# Molecular recognition on a small heat shock protein: an antibody Fv case study

The target is heat shock protein family B (small) member 2, and the binder is an antibody Fv.

Target sequence: PSALRPPSWRDRGASELRLSEGKFQAFLDVSHFTPDEVTVRTVDNLLEVSARHPQRLDRHGFVSREFCRTYVLPADVDPWRVRAALSHDGILNLEAPR

Starting heavy-chain and light-chain variable domains, each numbered sequentially: VH: EVQLVESGGGLVQPGGSLRLSCAASGFTFSGNTTHWVRQAPGKGLEWVAGIYPKYGSTYYADSVKGRFTISADTSKNTAYLQMNSLRAEDTAVYYCARSSSYSVSYLAYWGQGTLVTVSS VL: DIQMTQSPSSLSASVGDRVTITCRASQFNPLSPPAWYQQKPGKAPKLLIYGADNLQSGVPSRFSGSGSGTDFTLTISSLQPEDFATYYCQQAWEGIVTFGQGTKVEIK

Structure prediction before any mutation:
Amino acid sequence: PSALRPPSWRDRGASELRLSEGKFQAFLDVSHFTPDEVTVRTVDNLLEVSARHPQRLDRHGFVSREFCRTYVLPADVDPWRVRAALSHDGILNLEAPR
Amino acid sequence: EVQLVESGGGLVQPGGSLRLSCAASGFTFSGNTTHWVRQAPGKGLEWVAGIYPKYGSTYYADSVKGRFTISADTSKNTAYLQMNSLRAEDTAVYYCARSSSYSVSYLAYWGQGTLVTVSS
Amino acid sequence: DIQMTQSPSSLSASVGDRVTITCRASQFNPLSPPAWYQQKPGKAPKLLIYGADNLQSGVPSRFSGSGSGTDFTLTISSLQPEDFATYYCQQAWEGIVTFGQGTKVEIK
Repeated sequence: PSALRPPSWRDRGASELRLSEGKFQAFLDVSHFTPDEVTVRTVDNLLEVSARHPQRLDRHGFVSREFCRTYVLPADVDPWRVRAALSHDGILNLEAPR
Repeated sequence: EVQLVESGGGLVQPGGSLRLSCAASGFTFSGNTTHWVRQAPGKGLEWVAGIYPKYGSTYYADSVKGRFTISADTSKNTAYLQMNSLRAEDTAVYYCARSSSYSVSYLAYWGQGTLVTVSS
Repeated sequence: DIQMTQSPSSLSASVGDRVTITCRASQFNPLSPPAWYQQKPGKAPKLLIYGADNLQSGVPSRFSGSGSGTDFTLTISSLQPEDFATYYCQQAWEGIVTFGQGTKVEIK
């Protein structure tokens, strides 16, 4: 996969899900986290992304963040063939063949 | 076109210090990661350190923790490796490598290396 | 830490041979499937394959990657004289980068 991504949906802190006949694909904004703070795993047909960082100084004080997003994989996706890549601008690209 | 040029290698005595530089030119995003990878004569590749300029996060191999410090000056598009308390086993060619925009985990661009020799 | 184990450590082959090198990760990590690098003596490594099976721009199509889970393979479908080199697999986890030990491909 290339760096081709949808327009600035990341302004909304959201995910985009793309299901096609041959591919499961998802995009998730994890730009607030460093690579070591993001975990991707599969449990059966659940694809879980977890992220957490401790209090961090920003312009207004301190902030910590934690989230977990779980995608339900289509029945024809092998969880063992799920792949993820974290882009330089903090977008997690998740994909699997169907 | 991205180019990476390492400098600062040389001969140094055990216990000494050396500072390597990796200047990048061409296209760069501030989010790309920069890594140092070394290769002792006749040996395989050994990752040494990495820096993610966003948040200033740094990561080190256990073999160099406490002795080496990676840093970056994003305005100069340059990364540095400060090597202190050098040992004979640190003798290697040191490569600078940089990630692509696609993934911070893959080392898409490499310099040609700079030799560090630690010997009395 | 994730360990990457390559097999074999070396092999001898003739021009035209099909060459297969394997890499096993010590644990499954969907994030950043392995990359493969080629290194010739005196030169910097060159990225060949990223994300297990994506061919890097400018790399000949005789190179391919495959695998999933913890087991990954680099294949050279018809070995050329310029392919005699050392090959490394690599993965990253929690900011740490790990290379396999390398596989030296030599002329028979």

The structures and the binding outcomes below are all computed estimates of interface quality, and no experiment stands behind them.

## Two charged target residues, D36 and R83

The first design paired heavy-chain Y59F, in CDR-H2, with light-chain D53Y, in CDR-L2. Its predicted affinity class was compromised, so the starting design remained the working design. There, heavy-chain Y59 hydrogen-bonded to target D36 and packed against it, while light-chain D53 formed a salt bridge with target R83. The variant could not be placed reliably, so its own contacts are unknown. Lost polarity is a likely reason: phenylalanine has no hydroxyl, and tyrosine has no negative charge to offer an arginine.

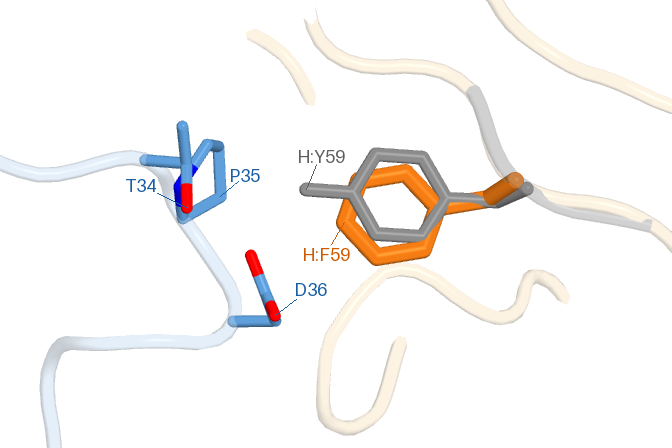
Heavy-chain Y59F, laid onto the earlier design's pose, near target T34, P35 and D36, with the old side chain gray, the new one orange and the target's residues blue. The close-ups each come from a single predicted structure, whose polar contacts are dashed; the text goes by what most predictions agree on, which may be fewer bonds.

## CDR-L1 at W80 and the tip of CDR-H2

The next design carried light-chain F28W, in CDR-L1, and light-chain E94R, in CDR-L3. Its predicted binding surpassed that of the working design, and both mutations were carried forward. W28 kept the packing against target W80 that F28 had made. E94 had packed against target D36; R94 did too, and its side chain added a hydrogen bond to the D36 backbone. Replacing a negative charge beside an aspartate with a positive one probably helped, though the two mutations were not separated.

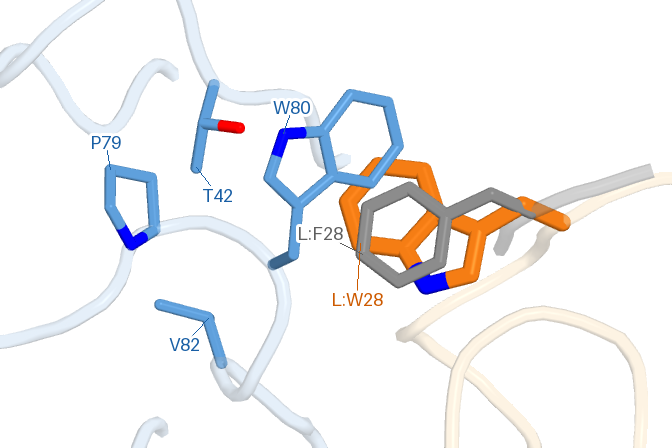
Light-chain F28W near target T42, P79, W80 and V82.

Heavy-chain K54T, in CDR-H2, was then combined with heavy-chain S100R, in CDR-H3. Seemingly, this variant's affinity was higher than the working design's, and it took over that role. K54 had hydrogen-bonded to the backbone of target S31; T54 packed against target T34 instead. S100 had only grazed target H88, and R100 made no lasting contact. The whole pose shifted: heavy-chain Y52 moved its packing from P35 to D36, heavy-chain Y102 and S103 gained packing on P35, and heavy-chain Y55 lost its contacts with H32. With gains and losses mixed, the contacts do not clearly explain the improvement.

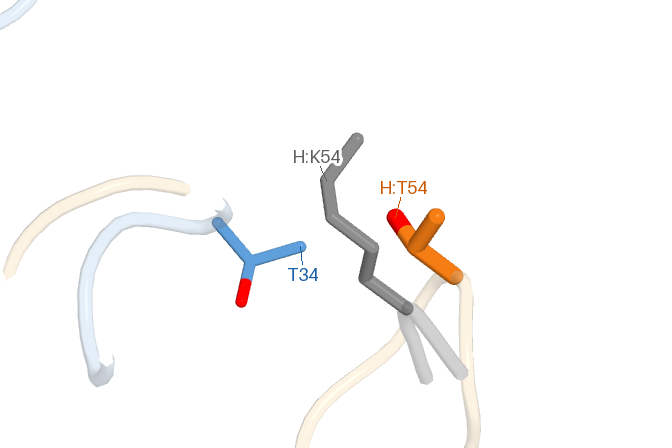
Heavy-chain K54T near target T34, with the old binder laid onto the new pose.

Three mutations came together next: heavy-chain Y55H and Y59H, both in CDR-H2, and light-chain P30T, in CDR-L1. Against the target this entry was predicted to be a severe regression from the working design, which stood. In that design Y55 packed against target T34 and R56, and Y59 held D36 by packing and a hydrogen bond. P30 packed against V40, V82 and R83 and paired backbone to backbone with A84. No reliable placement was found for the variant. Each new side chain is more polar than the one it replaced, which may have suited the packed surfaces poorly.

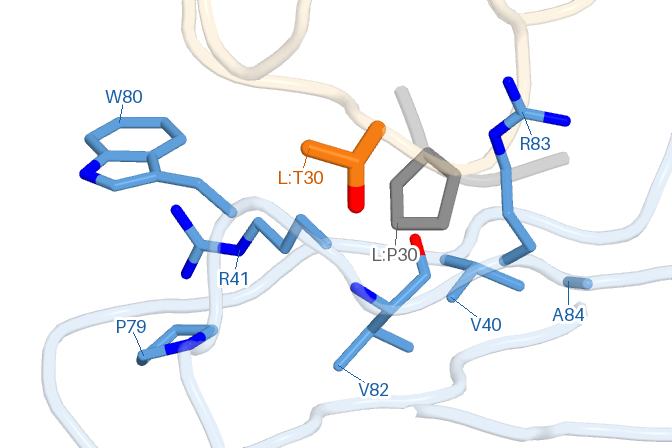
Light-chain P30T, laid onto the earlier design's pose, near target V40, R41, P79, W80, V82, R83 and A84.

## CDR-H2 at T34 and R56, CDR-L1 at V40 and R83

Another design joined heavy-chain Y55L to light-chain P33L, in CDR-L1, and G51V, in CDR-L2. The predicted affinity flag read far down, and the working design was kept. Y55 had packed against target T34 and R56, P33 against target R83, and the backbone of G51 had hydrogen-bonded to R83. The model could not settle the variant's position. Losing the aromatic ring at position 55 may have contributed, but the three changes cannot be told apart.

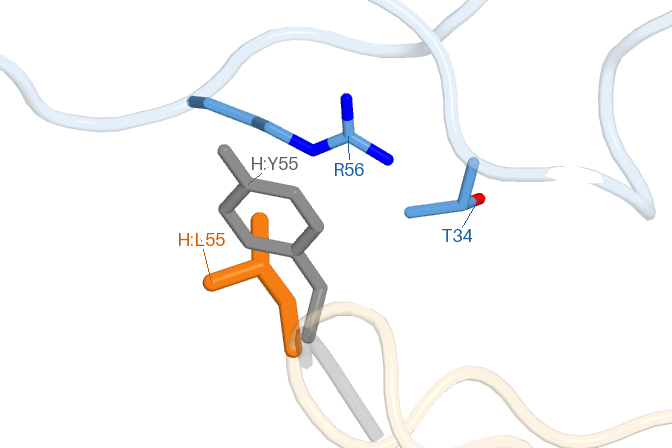
Heavy-chain Y55L, laid onto the earlier design's pose, near target T34 and R56.

Heavy-chain Y52K, light-chain P30V and light-chain W93H, the last in CDR-L3, were tried as a set. The predicted affinity class was badly compromised, and nothing was carried forward. K52 kept Y52's packing on target D36 and added a salt bridge. V30 still packed against V40, V82 and R83, but its backbone paired with V40 rather than A84. W93 had packed against target T39, which H93 hardly reached. Light-chain N29 and S68 gained hydrogen bonds to the backbones of V40 and W80, while light-chain W28 lost one to P79, and both W28 and P33 lost packing on R83. The new polar contacts seemingly did not repay the lost packing.

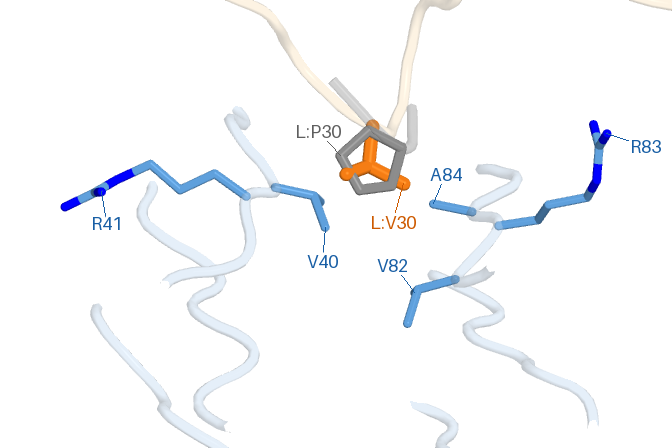
Light-chain P30V near target V40, R41, V82, R83 and A84.

Heavy-chain Y55S and S57F were next combined with light-chain P33T. Predicted binding trailed the working design by a wide margin, leaving that design in place. Y55 had packed against target T34 and R56, and P33 against R83, whereas S57 had made only marginal contact with D36, E37 and R56. The variant's pose was too uncertain to read. Serine is much smaller than tyrosine and probably could not fill its place at position 55.

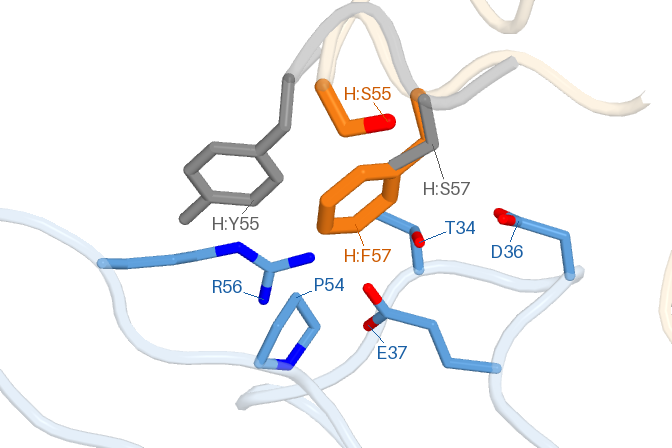
Heavy-chain Y55S and S57F, laid onto the earlier design's pose, near target T34, D36, E37, P54 and R56.

Two acidic mutations in CDR-L1, light-chain W28E and P33E, made up the following design. Seemingly, its affinity was much lower than that of the working design, which was retained. W28 had packed against target W80 and R83 and hydrogen-bonded to the backbones of P79 and V82; P33 had packed against R83. No dependable pose emerged for the variant. Glutamate could in principle attract R83, but it lacks the aromatic surface that tryptophan offered W80, a plausible cause of the loss.

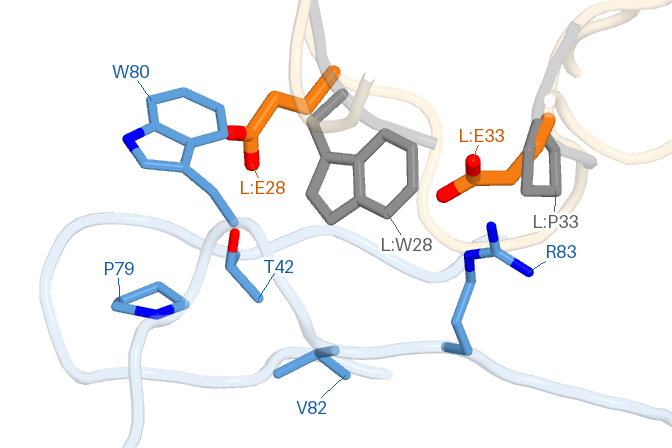
Light-chain W28E and P33E, laid onto the earlier design's pose, near target T42, P79, W80, V82 and R83.

Heavy-chain Y55W and Y59A changed two CDR-H2 tyrosines at once. This entry was predicted to be a large step back from the working design, which stayed unchanged. Y55 had packed against T34 and R56, and Y59 had packed against and hydrogen-bonded to D36. The variant's contacts could not be resolved. Tryptophan keeps an aromatic ring at position 55, but alanine's side chain cannot form the hydrogen bond to D36, which may account for part of the result.

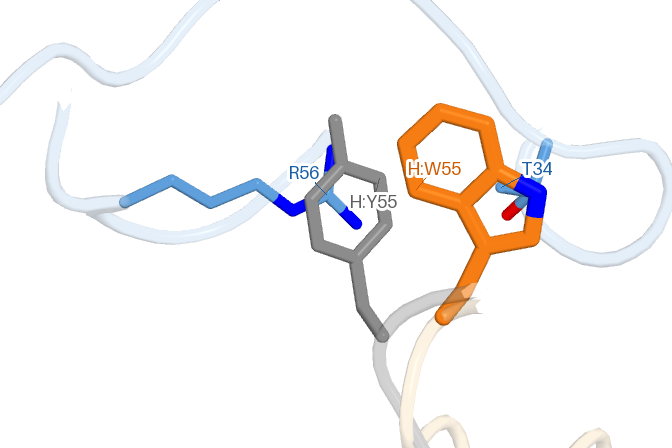
Heavy-chain Y55W, laid onto the earlier design's pose, near target T34 and R56.

## CDR-H3 at P35 and CDR-L3 at T39

Heavy-chain Y102S, in CDR-H3, was tested with light-chain R94Y, in CDR-L3. The predicted affinity flag was again far down, and the working design held. Y102 had packed against target P35 and H88, while R94, after the earlier shift in pose, hydrogen-bonded to target T39. Neither replacement could be placed with confidence. Serine offers far less surface than tyrosine for packing against P35 and H88, a possible reason for the drop.

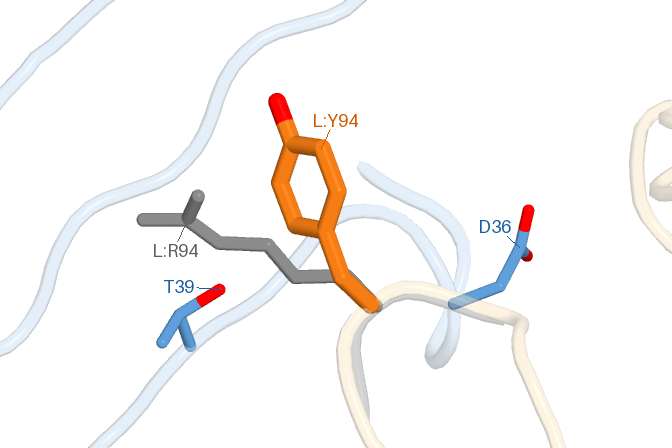
Light-chain R94Y, laid onto the earlier design's pose, near target D36 and T39.

Light-chain W28D, P30N and R94K formed the next combination. Its predicted affinity class was severely compromised, and the working design remained. The mutations replaced W28, with its packing on W80 and R83; P30, with its packing on V40, V82 and R83; and R94, with its hydrogen bond to T39. The new contacts are unknown, since no trustworthy pose was obtained. Putting a small charged residue and a polar one where tryptophan and proline had packed probably cost nonpolar contact.

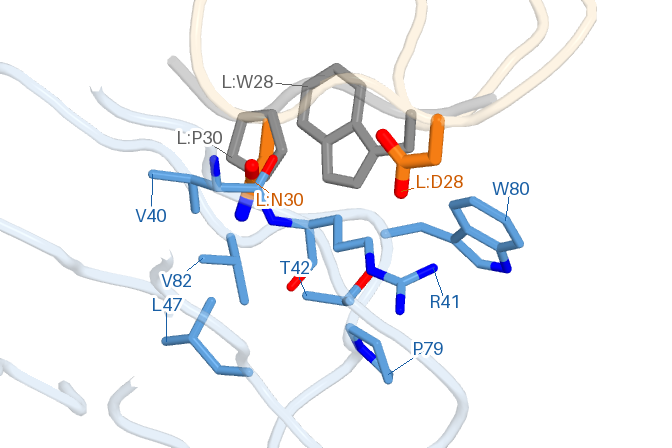
Light-chain W28D and P30N, laid onto the earlier design's pose, near target V40, R41, T42, L47, P79, W80 and V82.

Heavy-chain S103D, in CDR-H3, was then paired with light-chain R94S. Predicted binding resembled that of the working design, which was kept. S103 had packed against target P35; D103 found no lasting partner. S94 gave up R94's hydrogen bond to T39, but its side chain bonded to the backbone of target R81 and packed against R83. The binder sat in a different pose, and the contacts do not show why the exchange came out even.

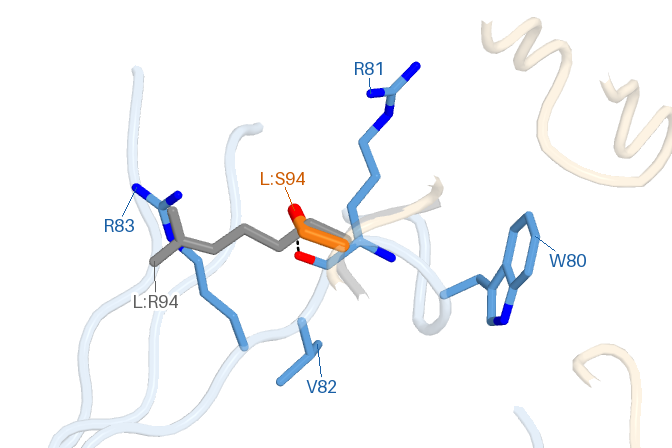
Light-chain R94S near target W80, R81, V82 and R83, with the old binder laid onto the new pose.

## CDR-H2 and the light-chain loops together

Heavy-chain T54M and Y55Q were combined with light-chain D53K. Seemingly, the variant's affinity was far lower than the working design's, and none of the three was kept. T54 had packed against target T34, Y55 against T34 and R56, and D53 had formed its salt bridge with R83. The variant had no reliable placement. Lysine would set a positive charge near a positively charged arginine, so repulsion probably contributed.

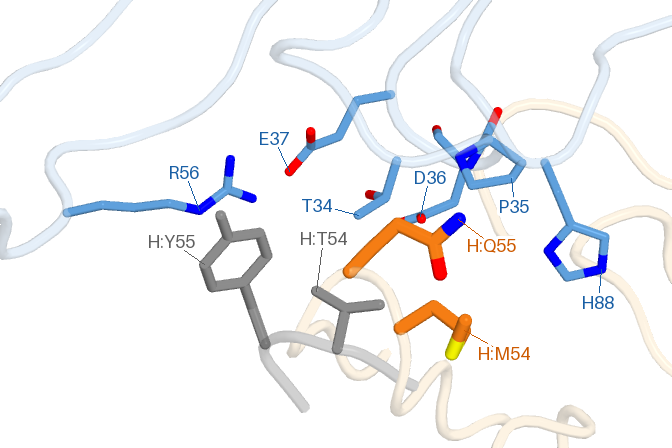
Heavy-chain T54M and Y55Q, laid onto the earlier design's pose, near target T34, P35, D36, E37, R56 and H88.

Light-chain W28F, P30L and P33L altered three CDR-L1 positions, the first returning to its starting residue. This entry was predicted to be an improvement on the working design, and all three mutations were carried forward. F28 only skimmed target V40, giving up W28's contacts. L30 packed against V40, R41 and V82, its backbone pairing with V40 instead of A84, and L33 kept the packing on R83. Light-chain N29 gained packing on T39 and a hydrogen bond to the V40 backbone, and light-chain L31 gained packing on L92; light-chain G69 lost its backbone pairing with W80. Leucine's nonpolar side chain probably suits V40 and V82, though no mutation was isolated.

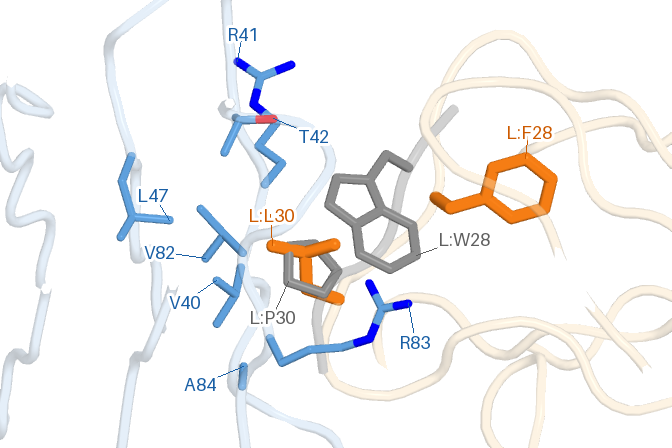
Light-chain W28F and P30L near target V40, R41, T42, L47, V82, R83 and A84.

Heavy-chain Y52K returned, now with light-chain W93Q. The predicted affinity flag was far down, and the working design stood. K52 exchanged Y52's packing on D36 for a salt bridge, and Q93 exchanged W93's packing on T39 for a hydrogen bond. Light-chain F28 gained packing on R41 and T42, but heavy-chain T54 and Y55 lost theirs on T34, and heavy-chain Y59 lost its hydrogen bond to D36. The added polar contacts apparently did not make up for these losses.

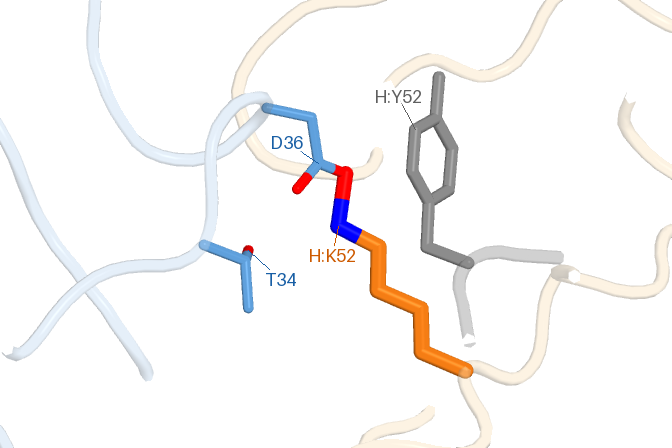
Heavy-chain Y52K near target T34 and D36.

## Aromatic and nonpolar contacts from P35 to L92

Heavy-chain Y102V was joined to light-chain L31M. The predicted affinity class was greatly compromised, and the working design stayed. Y102 had packed against P35 and H88, and L31 against V38, V40, A84, A85 and L92. No dependable pose was available for the variant. Valine is smaller than tyrosine and has no aromatic ring, which may have weakened the contact with P35 and H88; the part played by L31M is unclear.

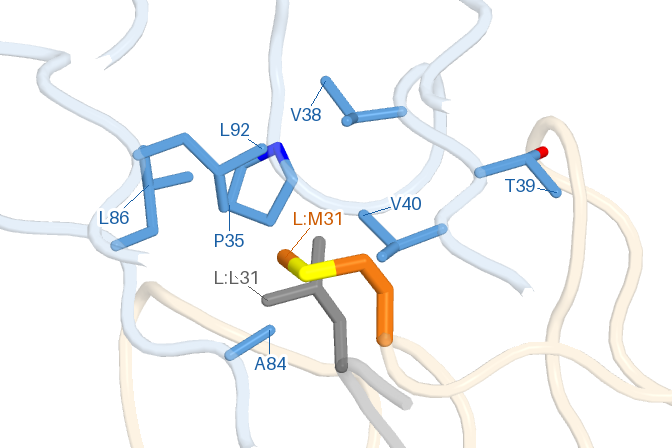
Light-chain L31M near target P35, V38, T39, V40, A84, L86 and L92.

Heavy-chain Y55N was tested with light-chain G95D, in CDR-L3. Predicted binding fell far short of the working design, which was retained. N55 hydrogen-bonded to T34 and D36 and still packed against T34, but lost R56. G95 had paired backbone to backbone with D36; D95 packed there instead, bringing a like charge close. Heavy-chain Y59 also lost its packing on D36. Repulsion between the two aspartates is a reasonable partial explanation.

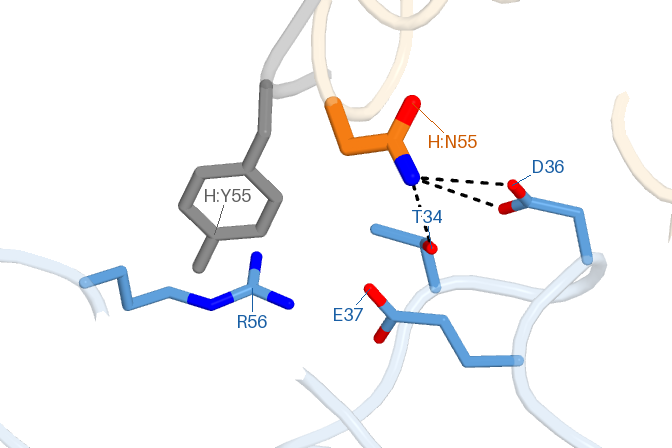
Heavy-chain Y55N near target T34, D36, E37 and R56.

Heavy-chain Y52K and Y55F were placed side by side in CDR-H2. Seemingly, this variant's affinity was much lower than the working design's, and neither mutation was adopted. K52 made only slight contact with T34 and P35, without the salt bridge seen before. F55 kept the aromatic ring but held no steady contact, and heavy-chain T54 lost its packing on T34. The contacts show a weakened CDR-H2, but not which mutation weakened it.

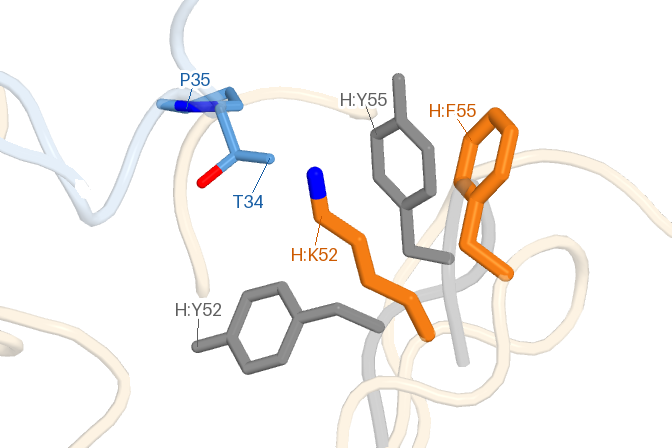
Heavy-chain Y52K and Y55F near target T34 and P35, with the old binder laid onto the new pose.

## The best design and what this target wants from a binder

The best design carries heavy-chain K54T and S100R and light-chain P30L, P33L and E94R, with light-chain F28 as at the start. It is predicted to bind far better than the starting design, through an interface modelled with moderate confidence.

Best heavy-chain and light-chain variable domains: VH: EVQLVESGGGLVQPGGSLRLSCAASGFTFSGNTTHWVRQAPGKGLEWVAGIYPTYGSTYYADSVKGRFTISADTSKNTAYLQMNSLRAEDTAVYYCARSRSYSVSYLAYWGQGTLVTVSS VL: DIQMTQSPSSLSASVGDRVTITCRASQFNLLSLPAWYQQKPGKAPKLLIYGADNLQSGVPSRFSGSGSGTDFTLTISSLQPEDFATYYCQQAWRGIVTFGQGTKVEIK

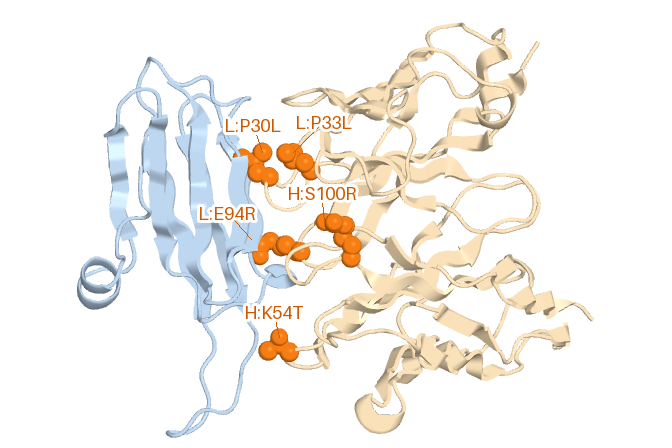
The whole final complex, with the target pale blue, the binder pale orange and the side chains that differ from the start shown as orange spheres.

The predictions favor keeping the heavy-chain tyrosines. Every design that replaced Y55, whether with a polar, aliphatic or other aromatic residue, was predicted to be far worse, as were those that changed Y52 or Y102. Designs without Y59, the hydrogen-bonding partner of D36, also lost ground. Each of these mutations had company, so no single one is proven guilty. A salt bridge from K52 to D36 did not rescue either design that formed it.

On the light chain, the predictions favor nonpolar side chains facing V40, V82 and the neighboring strand residues. Leucine at position 30 belonged to an improved design, while valine, threonine and asparagine belonged to much poorer ones. L31 and W93 are best left alone on present evidence. Position 28 appeared in improved designs as either tryptophan or phenylalanine, but acids there accompanied large losses. Leucine at position 33 appeared in both a failed and an improved set, so its effect depends on context or is small.

Charge needs matching. An acid at light-chain 53 suits R83, and the designs that removed it fared worse. Added acid near D36 looks unwise, as G95D suggests. Arginine at position 94 arrived with an improvement, yet serine did about as well in another combination, so it looks helpful rather than essential.